# Mutations in a minibinder against the YEATS domain of Arabidopsis TFIID subunit 14b

A site built largely from β-strands poses a mixed chemical problem: a binder has to cover exposed hydrophobic side chains while accommodating the charges and backbone polar groups among them. The target here, the YEATS domain of transcription initiation factor TFIID subunit 14b from Arabidopsis thaliana, presented such a surface.

Target sequence: KLKDIEISVPIVYGNVAFWLGKKASEYQSHKWAVYVRGATNEDISVVVKKVVFQLHSSFNSPTRVIEEPPFEVSESGWGEFEIAMTLHFHSDVCDKPLSLYHHLKLYPEDESGPLTMKKPVVVESYDEIVFPDPSESFLARVQNH

Starting binder, 63 residues: LNPSVFIPPKGQKPSEEEIERIIKGFIEFYRSLGLDEDEYKKPLRKLVKAIRSGKYKRHYIEN

Predicted structure:
Amino acid sequence: KLKDIEISVPIVYGNVAFWLGKKASEYQSHKWAVYVRGATNEDISVVVKKVVFQLHSSFNSPTRVIEEPPFEVSESGWGEFEIAMTLHFHSDVCDKPLSLYHHLKLYPEDESGPLTMKKPVVVESYDEIVFPDPSESFLARVQNH
Amino acid sequence: LNPSVFIPPKGQKPSEEEIERIIKGFIEFYRSLGLDEDEYKKPLRKLVKAIRSGKYKRHYIEN
């Protein structure tokens, strides 16, 4: 382990949602995607081995394991619910996973009029994952990538 | 190299240069989703404001 060094990985996670318009029904009004991305929209697979998305139990196979970028899940529906995203790291990075929680948003929160239903909804969080005292192999992986 | 991954001094928030790279990267992402500027400008502004505030979560993870 390398003392007094930190590796910081800035990430953005959240969802985009699109109203289905003419195809919308009471039970399928939007399509959406939930994702975890590097803050500069770059591939974080140098650090993250896989991401496990936990969807609402009503979805077929609600546990979605994404083992390569893009780390995202796309679906359709009408409901808003909490999605857990568990980031698993390579063994030389960290043995402990990180769970993030995002409340899926389909409907505009700051509604200002009837025309806003047609605009895509984007709701995101910016966080940093901080690895103190990294292993030499972890640091080399980041520096060489 | 890898602009999403960096080794900063402890507690240091992103520089303005890093923020500019974040802006450019996310504009590419939003456009890949089919969003035009009117559709992504507000979420992009919220993202930048969160980053500049320095109040975002830091998840410290140790083996």
């Amino acid at each position: 382990k390398l003392k007094d060094i930190e590796i910081s990985v800035p990430i953005v996670y959240g969802n985009v949602a699109f109203w289905l318009g003419k195809k919308a029904s009471e039970y399928q009004s939007h399509k959406w995607a939930v994702y975890v991305r590097g803050a500069t929209n770059e591939d974080i697979s140098v650090v993250v081995k896989k991401v496990v998305f936990q969807l609402h139990s009503s979805f077929n196979s609600p546990t979605r394991v994404i083992e390569e970028p893009p780390f995202e899940v796309s679906e359709s529906g009408w409901g808003e619910f909490e999605i857990a995203m568990t980031l698993h790291f390579h063994s030389d990075v960290c043995d402990k996973p990180l769970s993030l929680y995002h409340h899926l948003k389909l409907y505009p929160e700051d509604e200002s009029g009837p025309l806003t239903m047609k605009k895509p909804v984007v709701v995101e969080s910016y966080d940093e994952i901080v690895f103190p005292d990294p292993s030499e192999s972890f640091l080399a992986r980041v520096q060489n990538h | 190299l890898n602009p999403s991954v960096f080794i900063p001094p402890k507690g240091q928030k992103p520089s303005e240069e890093e923020i500019e790279r974040i802006i450019k990267g996310f504009i590419e992402f939003y456009r890949s989703l089919g969003l035009d500027e009117d559709e992504y400008k507000k979420p992009l502004r919220k993202l930048v404001k969160a980053i500049r505030s320095g109040k975002y979560k830091r998840h410290y993870i140790e083996n």

All structures and outcomes were computed, and none came from a binding measurement.

In the starting model, the binder's N-terminal loop ran past target S8, its two helices covered a face that included target V12, Y35 and Y126, and its short strand paired with target E128 and V130. Each trial mutated the best design so far, called the template, and was compared with it.

## Trial 1: Y56→V

With Y56→V included, the binder was predicted to underperform the template, which was retained. In the loop before the binder's strand, tyrosine had rested on target Y126 and E128 and hydrogen-bonded to E128. Valine kept both neighbours but lost the bond, so the cost could have reflected the missing hydroxyl, the missing ring or both.

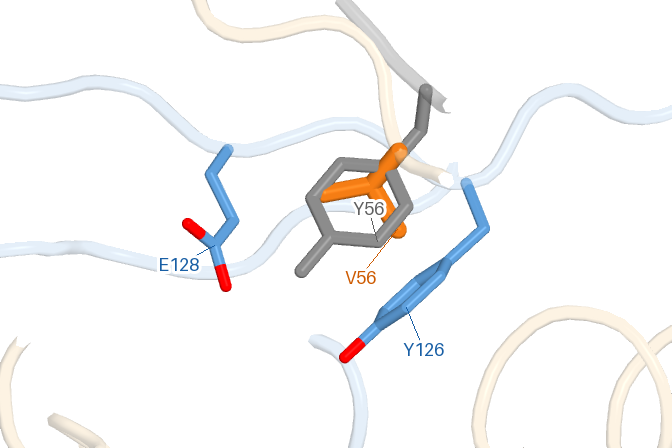
Y56→V beside target Y126 and E128, with the old side chain gray, the new one orange and target residues blue. Throughout, dashed lines are the polar contacts of just the one model drawn; only those that persist from model to model count as bonds in the text.

## Trial 2: R21→L, K57→P and I61→L

This variant's affinity was estimated to be close to the template's, and it was set aside. In helix 1, L21 gave up a marginal contact with target T40, while P57 preserved the backbone bond to target E128. Just past the strand, L61 still met target F89, I129 and F131 but left C94 and L98, and the binder shifted position.

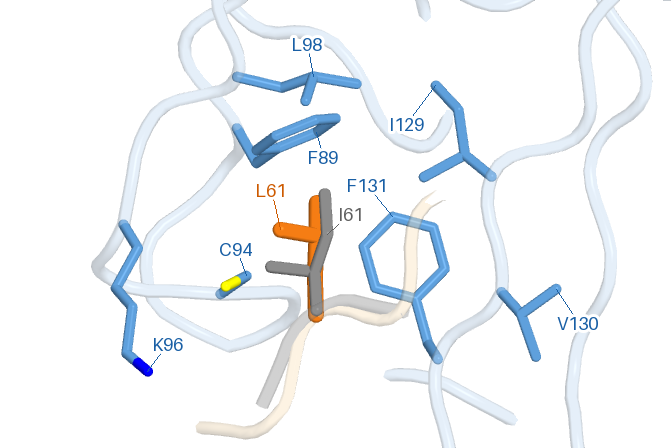
I61→L among target F89, C94, L98, I129 and F131.

## Trial 3: L1→Q and E62→D

These mutations likely made the modelled binding neither tighter nor looser, and the template stood. Binder Q1 gained backbone hydrogen bonds to target Q143 and H145. Near the other terminus, D62 lost the backbone bond to target K96 and only grazed P132, so the effects may have cancelled or simply been small.

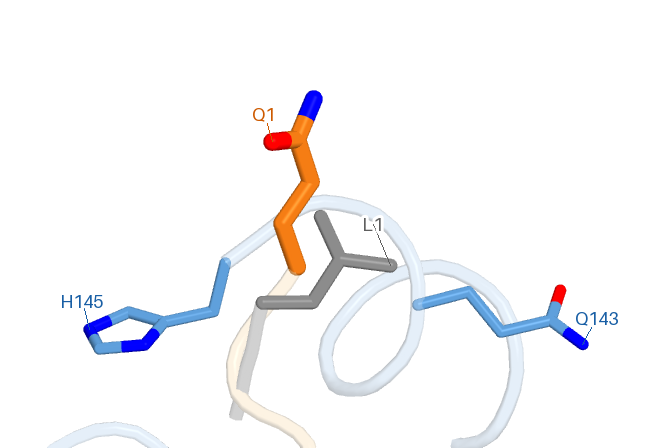
L1→Q with target Q143 and H145.

## Trial 4: Y60→I and E62→D

Carrying Y60→I and E62→D, the binder was expected to track the template closely, and neither was kept. On the strand, I60 reached target P132 as well as V130, which tyrosine had already touched. The shorter acid at binder position 62 again drew back from target K96 and P132.

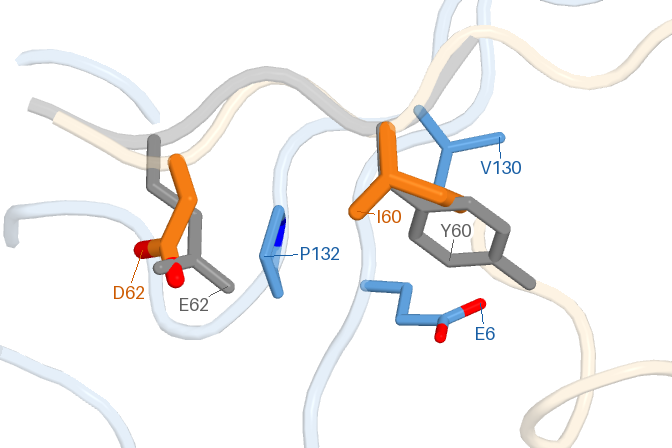
Y60→I and E62→D near target E6, V130 and P132.

## Trial 5: Y60→L and I61→L

The double leucine variant's affinity was estimated to be higher, and it became the template. L60 added target P132 to its V130 contact, while L61 kept isoleucine's hydrophobic partners and backbone bond to target V130. The binder also repositioned, bringing its F26 against target R37 and its L33 against target Y35. Similar mutations had brought no gain in trials 2 and 4, so the benefit may have come from how the pair seated the binder.

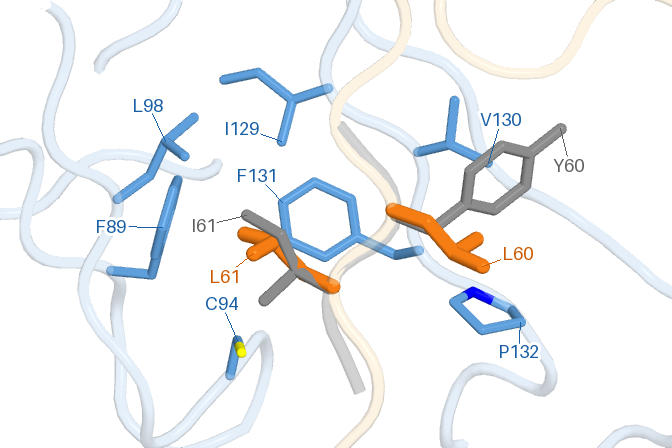
Y60→L and I61→L with target F89, L98, V130, F131 and P132.

## Trial 6: I7→M, L33→Y and A50→W

Together these were predicted to make a far looser binder, and they were discarded. Binder M7 moved from target I7 and V142 to P10. In helix 1, Y33 added target F18, A33 and a hydrogen bond to E72; in helix 2, W50 extended beyond target Y126 to A39 and D127. The added contacts did not explain the loss. Bulkier rings may have disturbed neighbouring packing, since binder L35 left target V16 and V122.

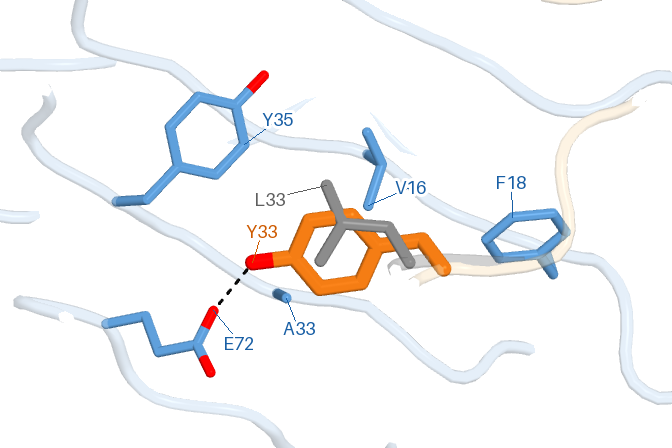
L33→Y with target V16, F18, A33, Y35 and E72.

## Trial 7: F26→W

With F26→W, the binder was predicted to outbind the template slightly, and the mutation was carried forward. In helix 1, phenylalanine had lain against target R37, A39 and N41. Tryptophan reached target V12 and hydrogen-bonded to N41 and the A39 backbone. Its indole NH, a donor that phenylalanine lacks, plausibly suited this partly polar patch.

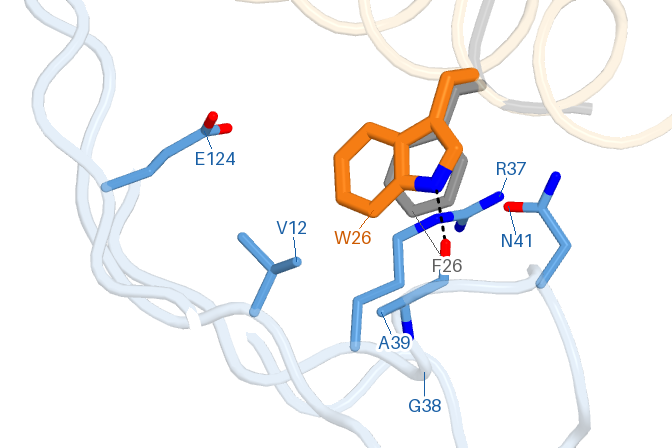
F26→W with target V12, R37, A39 and N41.

## Trial 8: P3→H, F6→H and E39→W

Estimated affinity stayed near that of the template, which remained in place. In the N-terminal loop, H3 traded target Q143 for backbone bonds to D4 and E6, whereas H6 lost the backbone bond to target S8. In helix 2, W39 touched target K119 as well as P120, without evident net benefit.

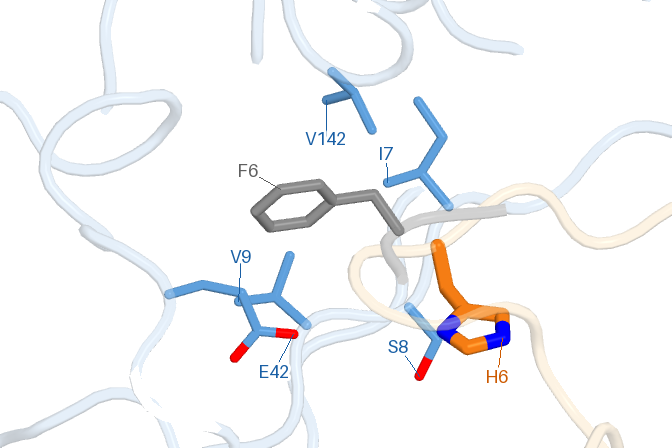
F6→H near target S8, V9 and V142.

## Trial 9: L1→Q, W26→S and I51→V

In the prediction, this set made a tighter binder, and all three mutations entered the template. S26 exchanged tryptophan's packing and bonds for a hydrogen bond to target R37, and nearby binder E28 bonded to target N41. In helix 2, V51 settled on target Y126, where isoleucine had only skimmed target A39. Q1 gave up leucine's packing against target V142 and H145. A small polar residue may have fitted well beside target R37, but no mutation was tested alone.

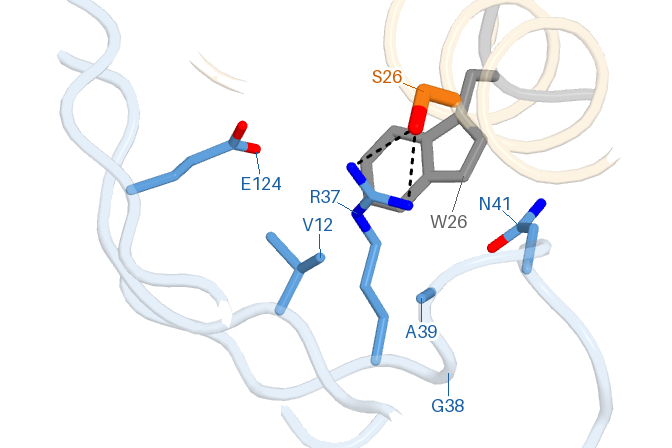
W26→S with target V12, R37, A39 and N41.

## Trial 10: F6→Y, S26→L and H59→R

With these mutations, the binder was expected to fall short of the template, and none was adopted. Y6 gained bonds to target S8 and E128, and on the strand R59 replaced a hydrogen bond to target D127 with a salt bridge. However, L26 lost the bond to target R37 without packing closely, and binder E28 and F29 left target N41. These helix 1 losses were a plausible cause.

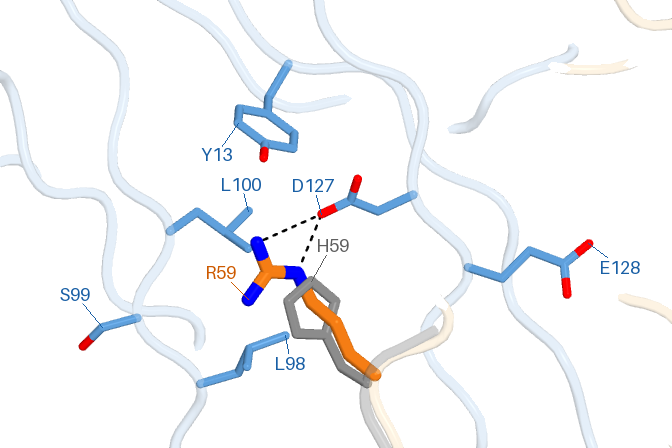
H59→R with target Y13, L98, L100 and D127.

## Trial 11: V5→N

The V5→N variant's computed affinity was close to the template's, and it was not kept. Both side chains only brushed target S8, suggesting that this loop position contributed little. Binder E28 and F29 left target N41 here too, so that loss alone seemed tolerable.

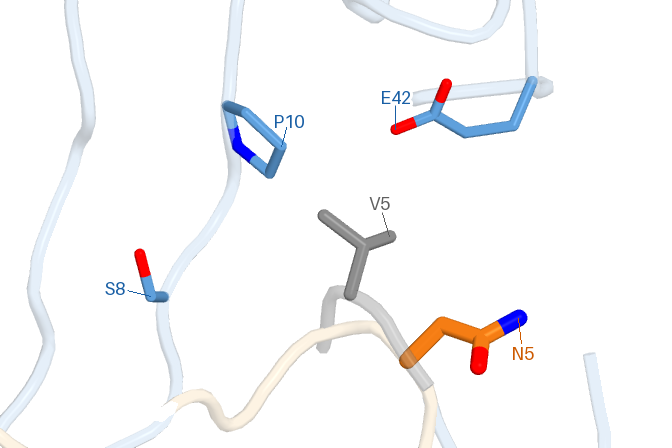
V5→N near target S8, P10 and E42.

## Trial 12: Y56→F and K57→P

This pair likely left predicted binding neither stronger nor weaker, and the template was unchanged. F56 stayed on target Y126 and E128 without tyrosine's hydrogen bond, and P57 kept the backbone bond to target E128. Set against valine in trial 1, this suggested that the ring mattered more than the hydroxyl.

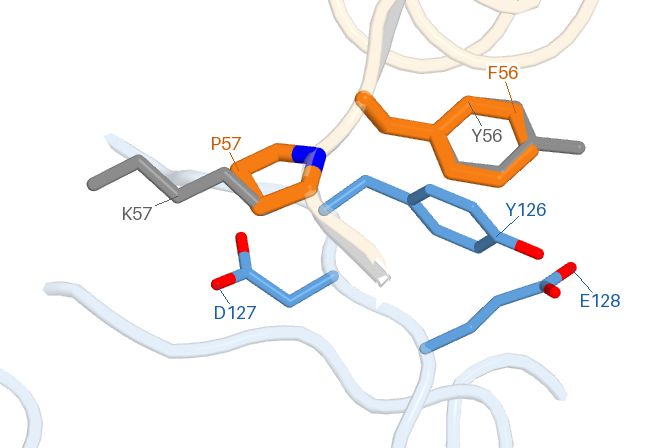
Y56→F and K57→P beside target Y126, D127 and E128.

## Trial 13: H59→R

With H59→R alone, the binder was predicted to match the template closely, and histidine stayed. Arginine preserved the strand pairing and contact with target L98 and L100, adding a salt bridge to D127 and a hydrogen bond to Y13. Desolvation may have offset these gains. The result pointed to the other mutations as the likelier problem in trial 10.

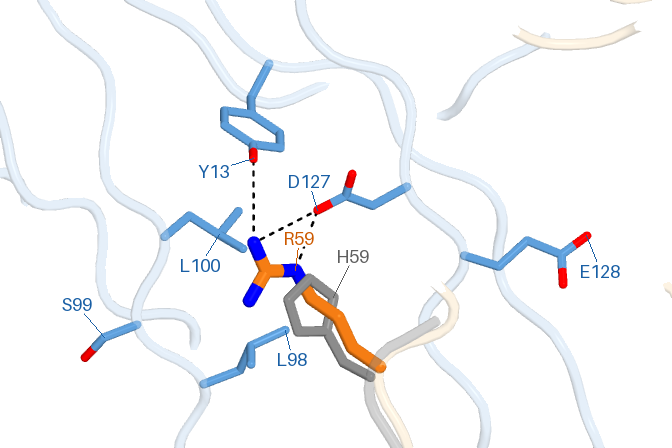
H59→R among target Y13, L98, L100, D127 and E128.

## Trial 14: E28→A, H59→D and E62→D

This variant's affinity was estimated to be about that of the template, which was kept. A28 lost the hydrogen bond to target N41, and D62 left target P132. D59 lost target L100 and placed a like charge near D127, yet its backbone bonds to target E128 and V130 persisted, perhaps explaining the tolerance.

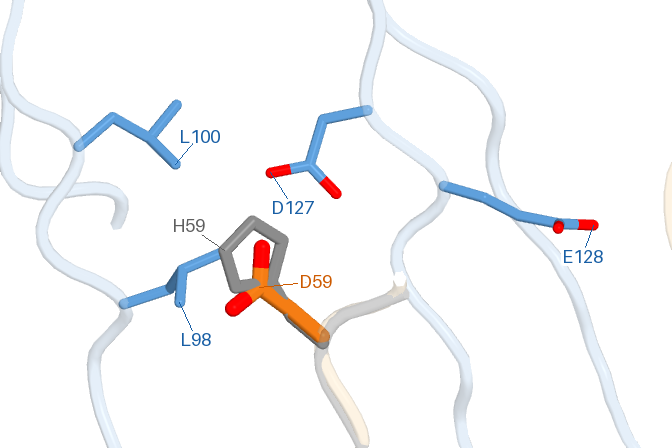
H59→D with target L98, L100, D127 and E128.

## Trial 15: P8→Q, E28→S and R58→H

These mutations neither tightened nor loosened the modelled binding and were not carried forward. Binder position 8 remained peripheral, and S28 lost the bond to target N41. On the strand, H58 lay against target E128 and V130 without arginine's salt bridges to E6 and E128, which therefore appeared dispensable in this combination.

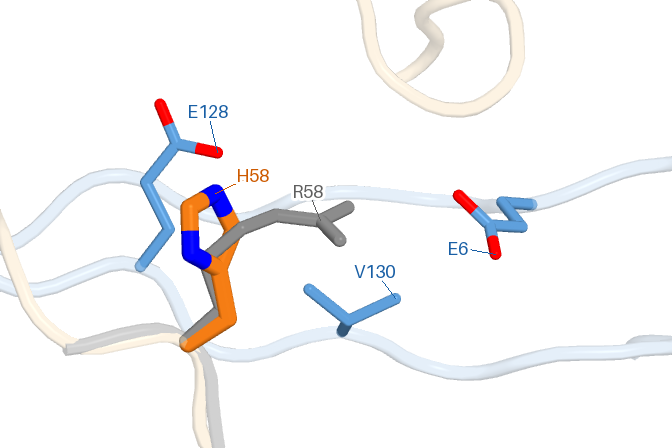
R58→H with target E6, E128 and V130.

## Trial 16: P8→R, V51→W and H59→I

With this set, the binder was expected to perform much like the template, which again stood. Unlike proline, R8 bonded to target E6, S8 and E128, and W51 spread from target Y126 to P10 and A39. I59 kept the strand pairing but lost target L100 and the hydrogen bond to D127. Gains and losses may have balanced.

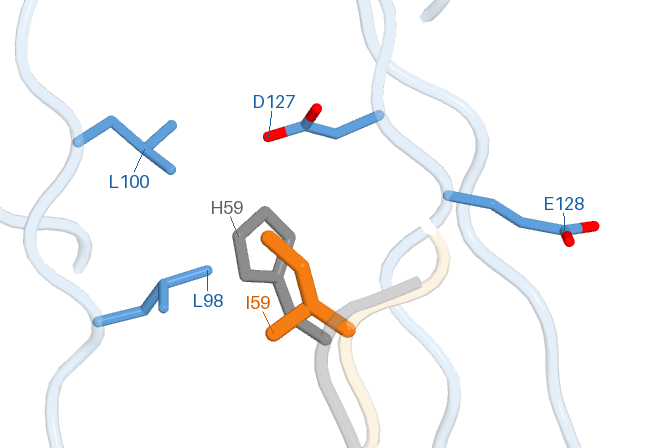
H59→I with target L98, L100, D127 and E128.

## Trial 17: Q1→L, R21→K and S26→L

Affinity was estimated to be lower than the template's, and the variant was dropped. L1 gained packing against target Q143, N144 and H145, while K21 largely withdrew from target T40. L26 touched target V12 but could not replace serine's bond to R37. The parallel with trial 10 implicated S26→L without isolating it.

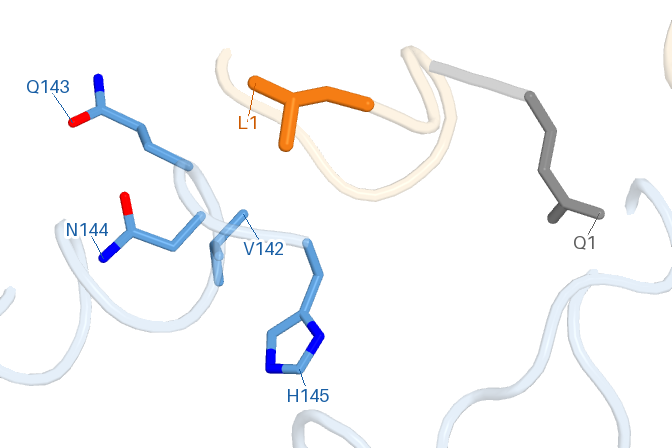
Q1→L near target Q143, N144 and H145, with the old binder laid onto the new pose.

## Trial 18: V5→E, V51→M and N63→Y

These mutations likely made the binder no tighter or looser in the model, and none was retained. E5 stayed at the margin, and M51 met target Y126 as valine had. Terminal Y63 turned a glancing contact with target K1 into packing and a hydrogen bond, perhaps too exposed to matter.

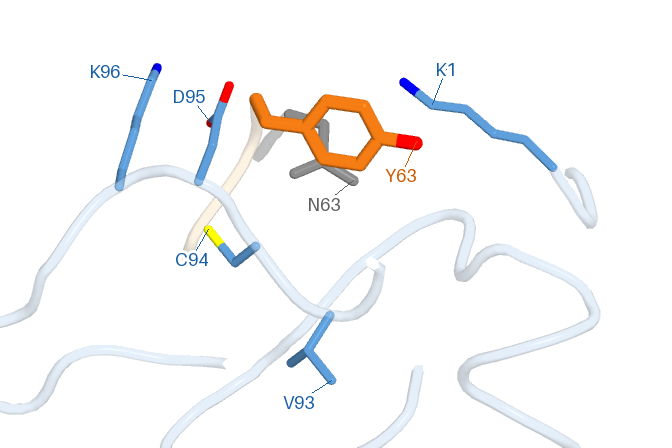
N63→Y near target K1, V93, C94 and D95.

## The design carrying L1→Q, F26→S, I51→V, Y60→L and I61→L

The best design was the template established in trial 9. It was predicted to bind far better than the starting design, and its interface was modelled with confidence.

Final sequence: QNPSVFIPPKGQKPSEEEIERIIKGSIEFYRSLGLDEDEYKKPLRKLVKAVRSGKYKRHLLEN

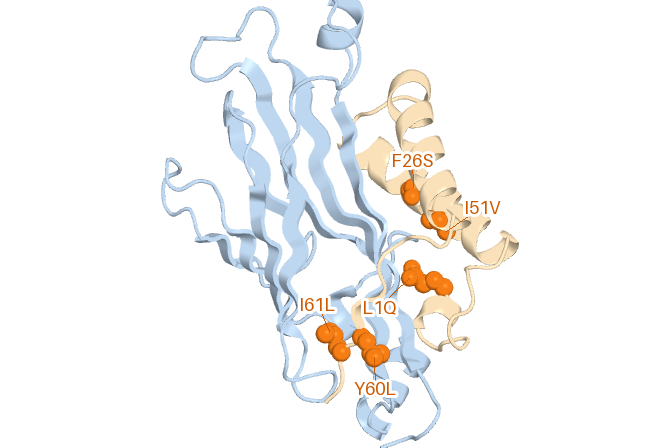
The final complex, with the target pale blue, the binder pale orange and side chains that differ from the start as orange spheres.

## What the predictions favored

The predictions favored a binder whose residues 57 to 61 paired through the backbone with target E128 and V130. Leucines at binder positions 60 and 61 did best as a pair, the first over target V130 and P132 and the second among target F89, C94, L98, I129 and F131. Binder position 56 appeared to need an aromatic ring against target Y126 and E128, whereas position 59 accepted basic, acidic and aliphatic side chains.

Across the helical face, binder F29, L33, L35, P43, L47 and V51 supplied hydrophobic cover, and Y30 hydrogen-bonded to target E124, although most of these were never varied. At binder position 26, beside target R37 and N41, the results fitted a preference for a hydrogen-bonding side chain, with serine in the best design.

Extra terminal contacts and added salt bridges brought no clear predicted gain. The binder changes to avoid were valine at 56 and, on evidence from combined mutations only, leucine at 26 and methionine at 7 together with large aromatics at 33 and 50.